Designing an antibody Fv against a Haloferax cupin

Target, a cupin from Haloferax: MSDSRPEPVVKRGGDIDYEAVGAAEGMSKGVLVSDADGAPNFAIRRFVLDAGASVPKHTNEVEHEQHVLSGRYVVGIEDEEYEVEAGDSIFIPAGTVHWYRNESSEEGSFLCAVPNGDDTIQVVDDE

Starting Fv (chains numbered sequentially; H: marks heavy, L: light, and target residues have no prefix): VH: QVQLKQSGPGLVQPGGSLSITCTVSGFSLTIFGVHWVRQSPGKGLEWLGVIKSKGKTKYNTPFTSRLSINKDNSKSQVFFKMNSLQSNDTAIYYCAREPSGVPGELYYWGQGTLVTVSA VL: DIQMTQSPVILSVSPGERVSFSCRASQSVGRSLHWYQQRTNGSPRLLIKYASTLESGIPSRFSGSGSGTDFTLSINSVESEDIADYYCQQSKMGLSTFGAGTKLELK

Modelled complex:
Amino acid sequence: MSDSRPEPVVKRGGDIDYEAVGAAEGMSKGVLVSDADGAPNFAIRRFVLDAGASVPKHTNEVEHEQHVLSGRYVVGIEDEEYEVEAGDSIFIPAGTVHWYRNESSEEGSFLCAVPNGDDTIQVVDDE
Amino acid sequence: QVQLKQSGPGLVQPGGSLSITCTVSGFSLTIFGVHWVRQSPGKGLEWLGVIKSKGKTKYNTPFTSRLSINKDNSKSQVFFKMNSLQSNDTAIYYCAREPSGVPGELYYWGQGTLVTVSA
Amino acid sequence: DIQMTQSPVILSVSPGERVSFSCRASQSVGRSLHWYQQRTNGSPRLLIKYASTLESGIPSRFSGSGSGTDFTLSINSVESEDIADYYCQQSKMGLSTFGAGTKLELK
Repeated sequence: MSDSRPEPVVKRGGDIDYEAVGAAEGMSKGVLVSDADGAPNFAIRRFVLDAGASVPKHTNEVEHEQHVLSGRYVVGIEDEEYEVEAGDSIFIPAGTVHWYRNESSEEGSFLCAVPNGDDTIQVVDDE
Repeated sequence: QVQLKQSGPGLVQPGGSLSITCTVSGFSLTIFGVHWVRQSPGKGLEWLGVIKSKGKTKYNTPFTSRLSINKDNSKSQVFFKMNSLQSNDTAIYYCAREPSGVPGELYYWGQGTLVTVSA
Repeated sequence: DIQMTQSPVILSVSPGERVSFSCRASQSVGRSLHWYQQRTNGSPRLLIKYASTLESGIPSRFSGSGSGTDFTLSINSVESEDIADYYCQQSKMGLSTFGAGTKLELK
């Protein structure tokens, strides 16, 4: 590992490309650093939740560690609802059903660290 | 198609108990919760409670001592039971569901069950 | 608990008039506020979700506005089929509260 160290990188916030998350309404994702930059173990992403954003119930194959950067919104984990705000941290185990709702009139955002691997959103669809 | 079908109307004596079965189709109770709402002449619509996908219940505060909501996922049935009915509990009782399975608007409604508590 | 106050209790209007329904929350519900119509002998029908989003199949004469604590439902030209009771509902944090309703009637 240390014998062929990847090159360090600094990425400027204004250069991050944000893309809409297709499974959600009003959520966008920016990949901050990842294996595309040579990071071997995990990625950091920033998610933005527009006012009124809605993310349906879903699971992910990998765990998510999150830190709220701005705003106040609701995260559902299983049958529990949590109102979170800037400064809060959230752990979502792999395979755990969760969802998001920005019930406020202001944008929210969070950092999300995930291990490298399959981070596909699997919507819980029974319709 | 999503459907919520309720058991028929009830006549209850004062102090008696009410039981309503909401039989659902077109969705799984392991994914979606089911809410209960009643409509009475003096109070309009009144939320009573919810049973969530993993079985957690939440009840509106005035009803916590006399309301019990249960379900059988394999039969696609939700059971509403309320005790100690009085004349002001005369109402139409509805089961309902959000469209997305997360808390929000109640889009799908049962046909309603008229419950009369004879004075 | 969050309380929802609707006003007025009764609105009496002539066909073609613009009418507005008021709903006030005891604390902020953000945009988690929904409007329902209920005609005599009918189940409640969703009109507006999340303060201002018109539900599919609802006529465009209906509109909603507001956020936080103060919300308005409007009908820009009342038709006879609009005679009904109207309710607001907040859904913040998975708890639900309805207002007491406003009756719309013809003069």

The structures here are computed rather than measured, so every effect on binding is a prediction.

1. Problem: In CDR-H2, H:Lys54 and H:Lys56 form salt bridges with Glu78 and Glu80, while L:Gly30 grazes Glu103 and Ser104. Does H:K54E/H:K56R/L:G30A improve complementarity with the target? Solution: No, predicted binding worsens sharply, and the mutant cannot be placed reliably. Arginine keeps its positive charge, so the likeliest culprit is H:Glu54, which would bring a negative charge to an acidic loop.

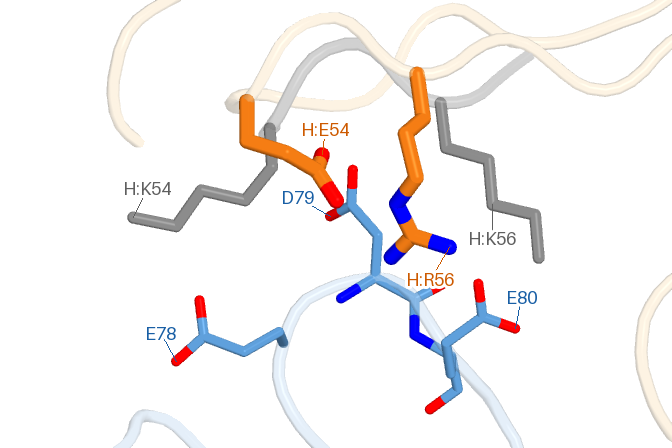
H:K54E and H:K56R overlaid on the parent pose near Glu78, Asp79 and Glu80, with old side chains gray, new ones orange and target residues blue. Here and below, any dashes link polar atoms that lie close in one sampled model; only those that persist from model to model count as bonds in the text.

2. Problem: H:Lys52 hydrogen-bonds to the Asp79 backbone and pairs with Glu81, while H:Pro99 has no steady contact. Estimate whether H:K52H/H:P99H improves, impairs or maintains binding. Solution: It likely impairs binding severely, and no dependable complex emerges. Histidine is shorter than lysine and mostly uncharged, so it probably cannot sustain the Glu81 salt bridge.

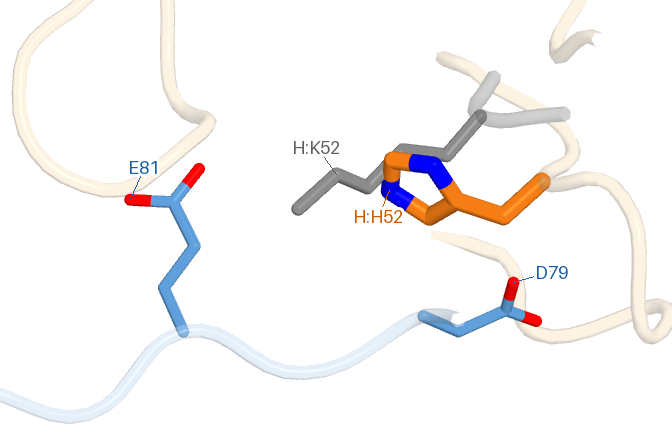
H:K52H beside Asp79 and Glu81.

3. Problem: H:Lys52 holds Asp79 and Glu81, and L:Met93 lies against Val74, Glu81, Tyr82 and Glu83. H:Glu105 and L:Ser96 lack steady contacts. What is the predicted binding consequence of H:K52L/H:E105G/L:M93F/L:S96L? Solution: Decline. The drop is steep and the binding mode uncertain. Leucine cannot form a salt bridge, and rigid phenylalanine may fit the strand surface less well than flexible methionine.

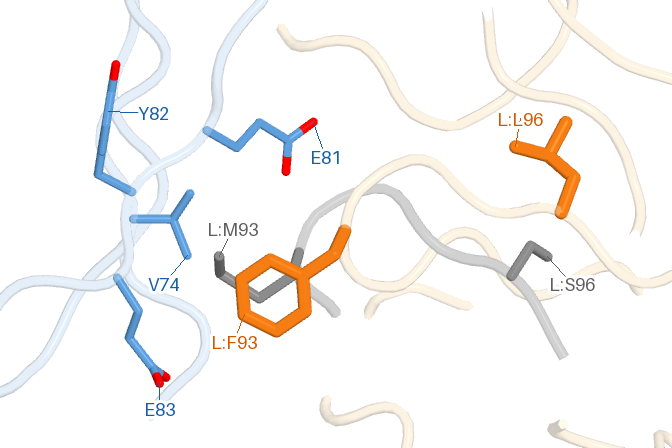
L:M93F and L:S96L with Val74, Glu81, Tyr82 and Glu83.

4. Problem: H:Ser53 hydrogen-bonds to Lys57 and Asp79, H:Lys54 pairs with Glu78, and the H:Gly101 backbone bonds to Lys57. H:Pro99 has no regular partner. What is the expected binding outcome of H:S53H/H:K54Y/H:P99Y/H:G101L? Solution: Probably much diminished binding, with no trustworthy pose. Bulkier side chains may crowd both loops, and the charge facing Glu78 is gone.

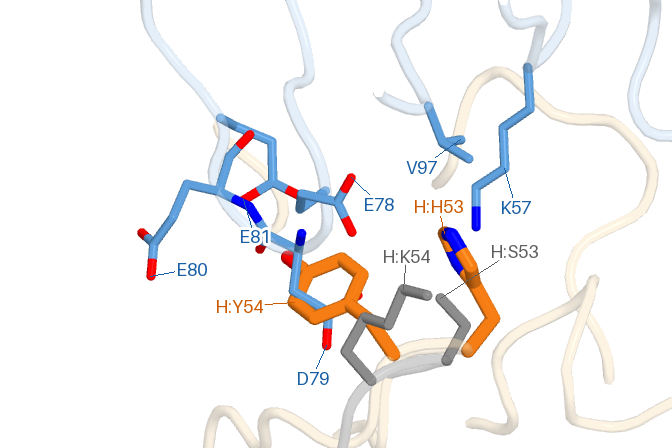
H:S53H and H:K54Y overlaid on the parent pose near Lys57, Glu78 and Asp79.

5. Problem: H:Phe27 brushes Asp126, H:Lys54 pairs with Glu78, H:Pro103 rests on Trp99, and H:Arg97 has no steady contact. Is H:F27Y/H:K54Y/H:R97Y/H:P103I neutral for binding? Solution: No, it is predicted to be very detrimental, and the pose is unresolved. Losing H:Lys54 is again a suspect, although replacing the proline could also reshape CDR-H3.

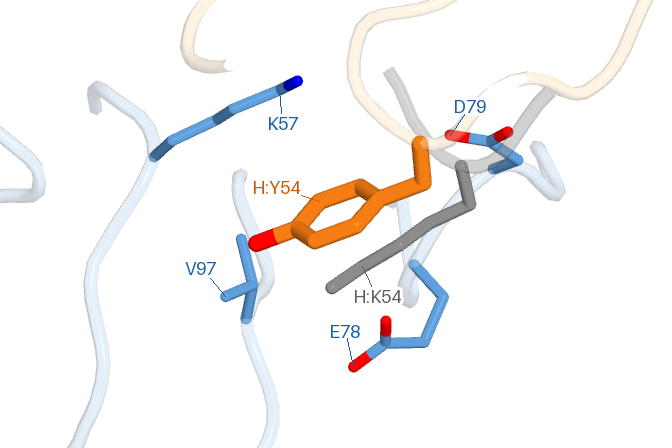
H:K54Y overlaid on the parent pose near Lys57, Glu78 and Asp79.

6. Problem: H:Val102 sits against Lys57 and Trp99, L:Gly30 skims Glu103 and Ser104, and L:Lys92 touches Glu103. Is H:V102P/L:G30D/L:K92R an upgrade? Solution: Yes, a predicted upgrade, and it becomes the parent sequence. H:Pro102 nestles against Val55, Trp99 and Arg101. L:Asp30 forms a salt bridge with Arg72, and L:Arg92 forms one with Glu83. Each also lies near a like charge, and H:Lys54 loses its Glu78 bridge, but the new pairs and proline's packing plausibly outweigh those costs.

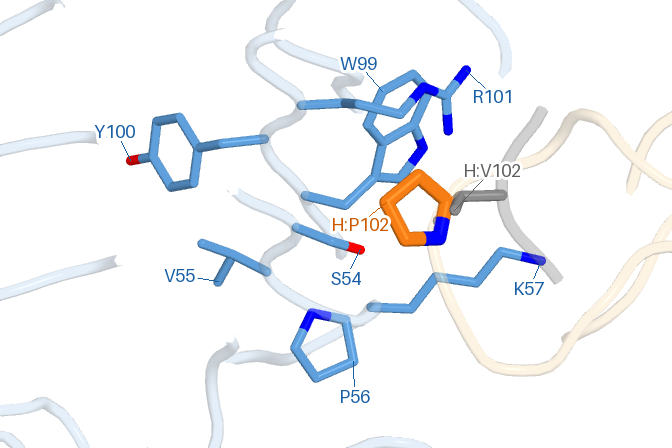
H:V102P with Val55, Lys57, Trp99 and Arg101.

7. Problem: H:Phe32, H:Pro99 and H:Gly101 all graze Lys57, while H:Arg97 now pairs with Asp126. Does H:F32D/H:R97P/H:P99T/H:G101S improve complementarity? Solution: Yes, modelled binding improves, and this mutant becomes the parent sequence. H:Asp32 forms a salt bridge with Lys57, the H:Ile31 and H:Ser100 backbones bond to that lysine, and H:Lys54 regains its Glu78 bridge. H:Pro97 and H:Thr99 make no steady contact, and H:Ser101 only light ones. Better engagement of Lys57 may offset both the lost arginine bridge and H:Asp32's proximity to Asp126.

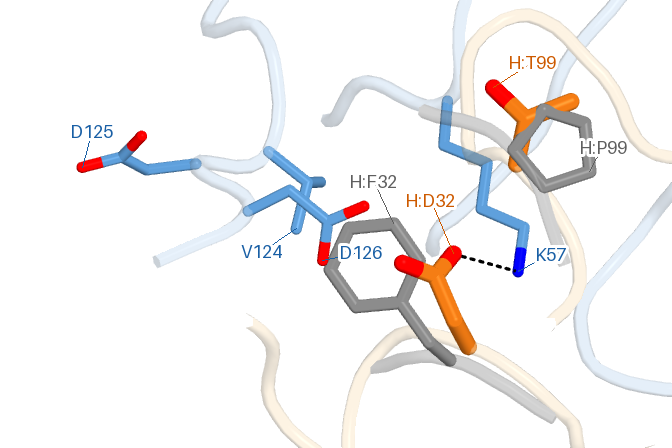
H:F32D and H:P99T with Lys57, Val124, Asp125 and Asp126.

8. Problem: The H:Gly55 backbone bonds to Asp79, L:Asp30 pairs with Arg72, L:Tyr50 bonds to Arg101, and L:Arg92 pairs with Glu83. Estimate whether H:G55A/L:D30Y/L:Y50I/L:R92Y improves, impairs or maintains binding. Solution: It likely impairs binding greatly. The new tyrosines hydrogen-bond to Arg72 and Glu83, but neutral groups are probably poor replacements for salt bridges here. H:Ala55 and L:Ile50 also lose their predecessors' hydrogen bonds.

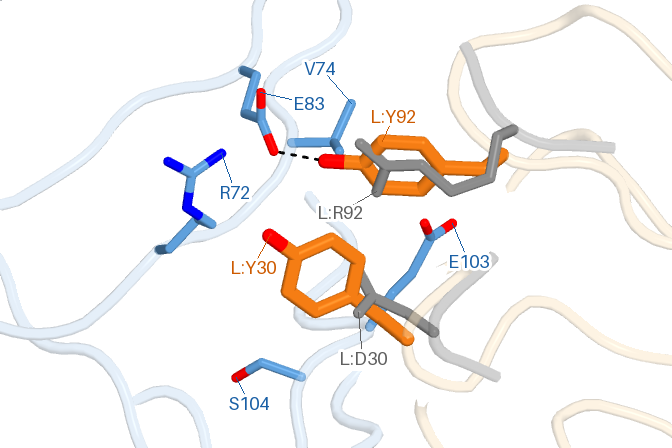
L:D30Y and L:R92Y with Arg72, Glu83, Glu103 and Ser104.

9. Problem: H:Asp32, H:Lys54, H:Lys56 and L:Asp30 pair with Lys57, Glu78, Glu80 and Arg72, respectively. What is the predicted consequence of H:D32L/H:K54N/H:K56H/L:D30Y? Solution: Decline. It is a large one, and the model finds no convincing placement. Each substitution removes a charge that complements the target, which probably explains the loss, though their shares cannot be separated.

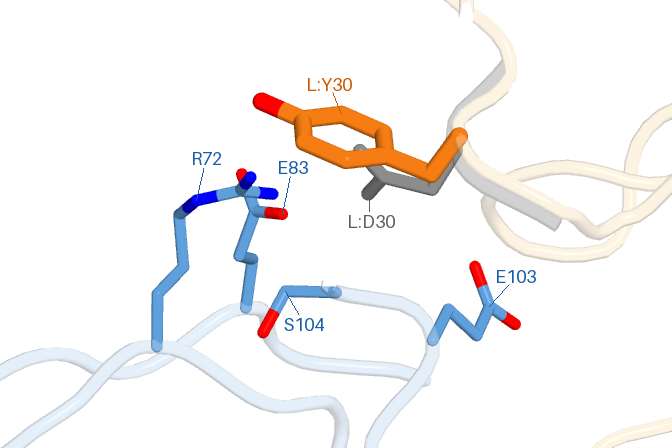
L:D30Y overlaid on the parent pose near Arg72, Glu83 and Glu103.

10. Problem: H:Ser53 hydrogen-bonds to Asp79, H:Ser101 brushes Pro56 and Arg101, and H:Pro102 fits against Ser54, Trp99 and Arg101. What is the expected outcome of H:S53D/H:S101L/H:P102L? Solution: Probably far weaker binding, with the pose left in doubt. H:Asp53 would face another carboxylate at Asp79, and the leucines may be too bulky for the tip of CDR-H3.

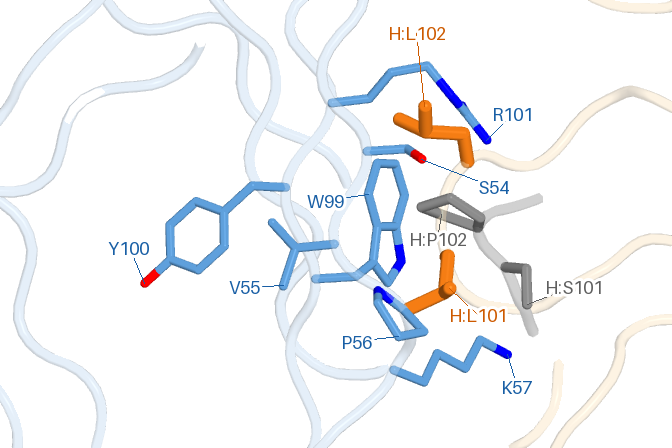
H:S101L and H:P102L overlaid on the parent pose near Pro56, Trp99 and Arg101.

11. Problem: H:Phe27 makes a backbone hydrogen bond with Glu127, and L:Tyr50 lies against Arg101 and hydrogen-bonds to it. Is H:F27L/L:Y50S neutral for binding? Solution: Yes, about neutral in the prediction, so the parent sequence stays. H:Leu27 contacts Asp126, while L:Ser50 lets go of Arg101 and only skims Glu103. H:Glu105 gains a salt bridge with Arg101, which may compensate for the missing tyrosine.

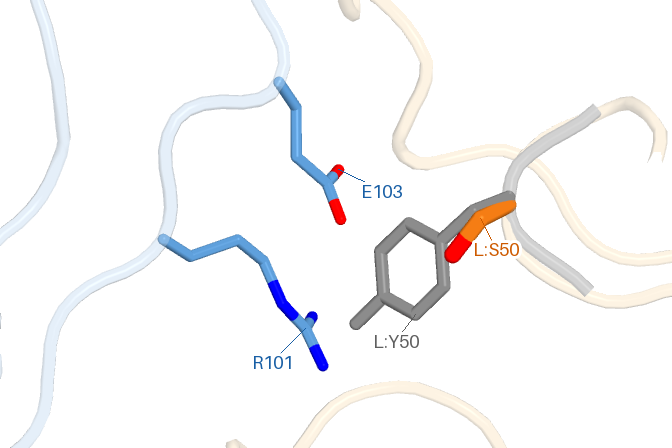
L:Y50S with Arg101 and Glu103.

12. Problem: L:Arg31 makes a backbone-to-backbone hydrogen bond with Glu103, and L:Glu55 has no steady contact. Is L:R31S/L:E55L an upgrade? Solution: Yes, a predicted upgrade, carried forward as the parent sequence. L:Ser31 keeps that bond and adds another to the Glu103 backbone, which its short hydroxyl side chain seems well placed to reach. H:Ser101 now meets Pro56 and bonds to the Lys57 backbone, while H:Ser100 and H:Pro102 each lose a hydrogen bond. L:Leu55 stays off the target, so contacts do not explain any contribution from it.

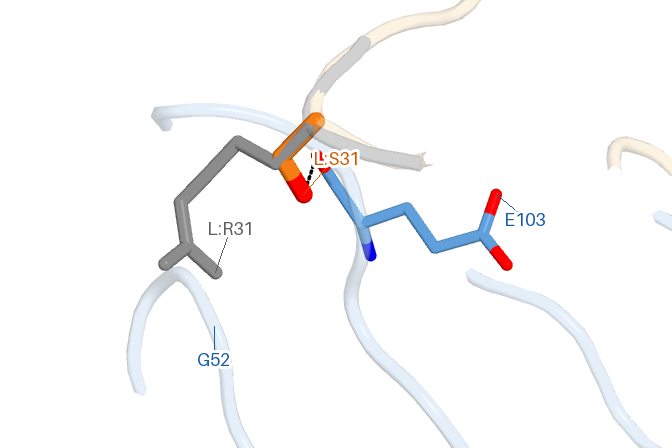
L:R31S with Gly52 and Glu103.

13. Problem: H:Ser28 bonds to Asp126 and L:Gly94 to Glu81, both through their backbones, while H:Ser53 and H:Gly55 bond to Asp79. Does H:S28Y/H:S53Q/H:G55E/L:G94S improve complementarity? Solution: No, predicted binding worsens markedly. L:Ser94 adds a bond to Glu81, but H:Tyr28 loses its bond to Asp126 and H:Gln53 keeps only the backbone bond to Asp79. H:Glu55 retains its bond, yet brings negative charge to the acidic loop and may strain a turn that suits glycine.

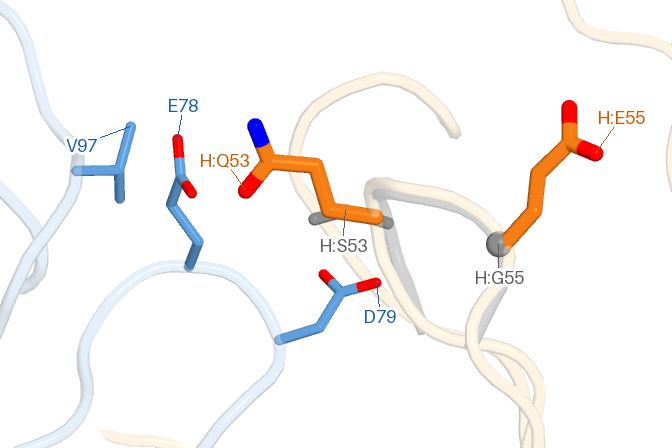
H:S53Q and H:G55E with Glu78, Asp79 and Val97.

14. Problem: H:Ser101 bonds to Lys57 and L:Ser31 to Glu103, while L:Asp30 pairs with Arg72 and L:Arg92 with Glu83 and Glu103. Estimate whether H:S101G/L:D30G/L:S31R/L:R92K, which restores the starting residues, improves, impairs or maintains binding. Solution: It likely impairs binding badly. Those salt bridges and both serine side-chain bonds disappear, supporting their value as a group. L:Lys92 keeps the charge but only grazes the glutamates, suggesting that arginine's reach and broad tip matter.

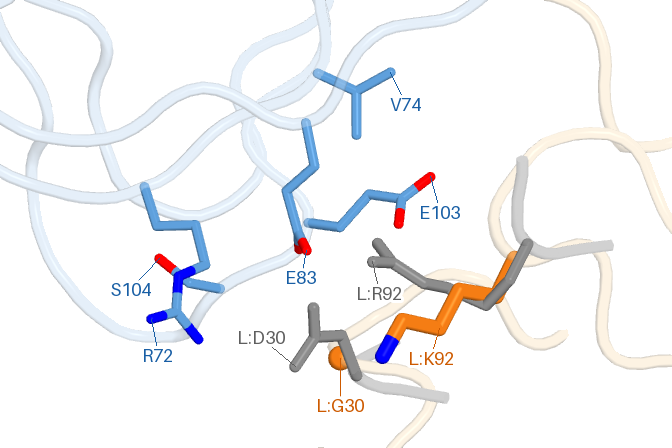
L:D30G and L:R92K with Arg72, Glu83 and Glu103.

15. Problem: H:Ser28 bonds to Asp126, H:Asp32 pairs with Lys57, H:Lys52 pairs with Glu81, and L:Met93 covers Val74 and Glu81 through Glu83. What is the predicted consequence of H:S28N/H:D32K/H:K52Y/L:M93W? Solution: Decline. It is severe, and the Fv has no well-defined placement. H:Lys32 would likely repel Lys57, tyrosine forfeits the Glu81 bridge, and tryptophan may be too large for methionine's site.

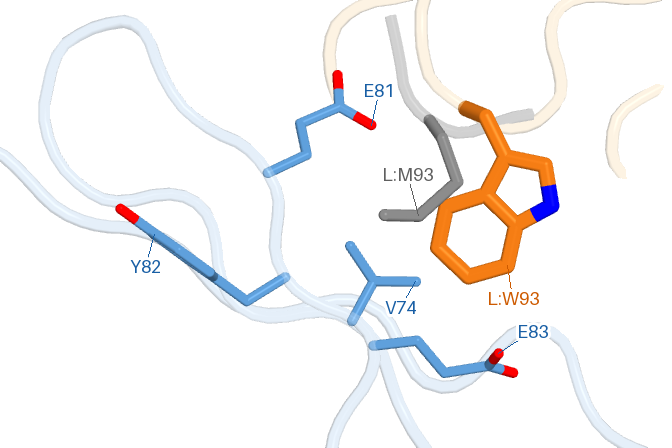
L:M93W with Val74, Glu81, Tyr82 and Glu83.

The best design is mutant 12, which also carries the substitutions from mutants 6 and 7. Its interface is modelled with confidence, and it is predicted to bind far better than the start.

Final sequence: VH: QVQLKQSGPGLVQPGGSLSITCTVSGFSLTIDGVHWVRQSPGKGLEWLGVIKSKGKTKYNTPFTSRLSINKDNSKSQVFFKMNSLQSNDTAIYYCAPETSSPPGELYYWGQGTLVTVSA VL: DIQMTQSPVILSVSPGERVSFSCRASQSVDSSLHWYQQRTNGSPRLLIKYASTLLSGIPSRFSGSGSGTDFTLSINSVESEDIADYYCQQSRMGLSTFGAGTKLELK

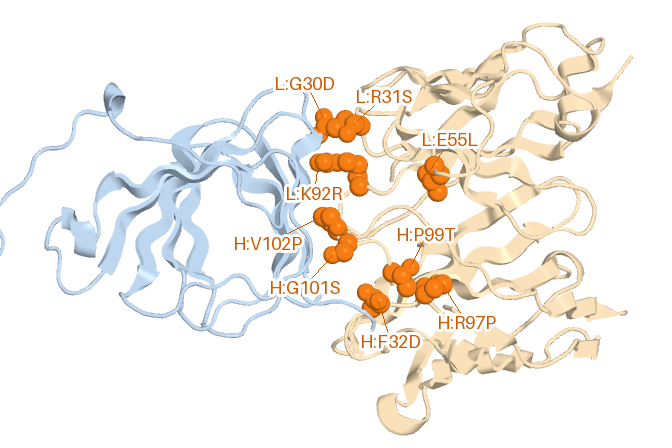
The final complex, with the target pale blue, the binder pale orange and side chains that differ from the start as orange spheres.

For this cupin, the predictions favor charges matched patch by patch. The acidic stretch from Glu78 to Glu81 wants H:Lys52, H:Lys54 and H:Lys56, with small H:Ser53 and H:Gly55 bonding to Asp79. Lys57 and Arg72 want acidic partners, H:Asp32 and L:Asp30, while Glu83 and Glu103 suit L:Arg92.

Elsewhere, the models favor compact H:Pro102 and H:Pro103 on Trp99, flexible L:Met93 over Val74 and Tyr82, and serines at H:101 and L:31 to reach the target's backbone. H:27 and L:50 appear more tolerant.

The predictions argue against acidic or bulky residues in CDR-H2, aromatics at L:93, leucines at the CDR-H3 tip, and neutral replacements for the salt bridges. Every mutant changes several residues, so these preferences are inferred from combinations.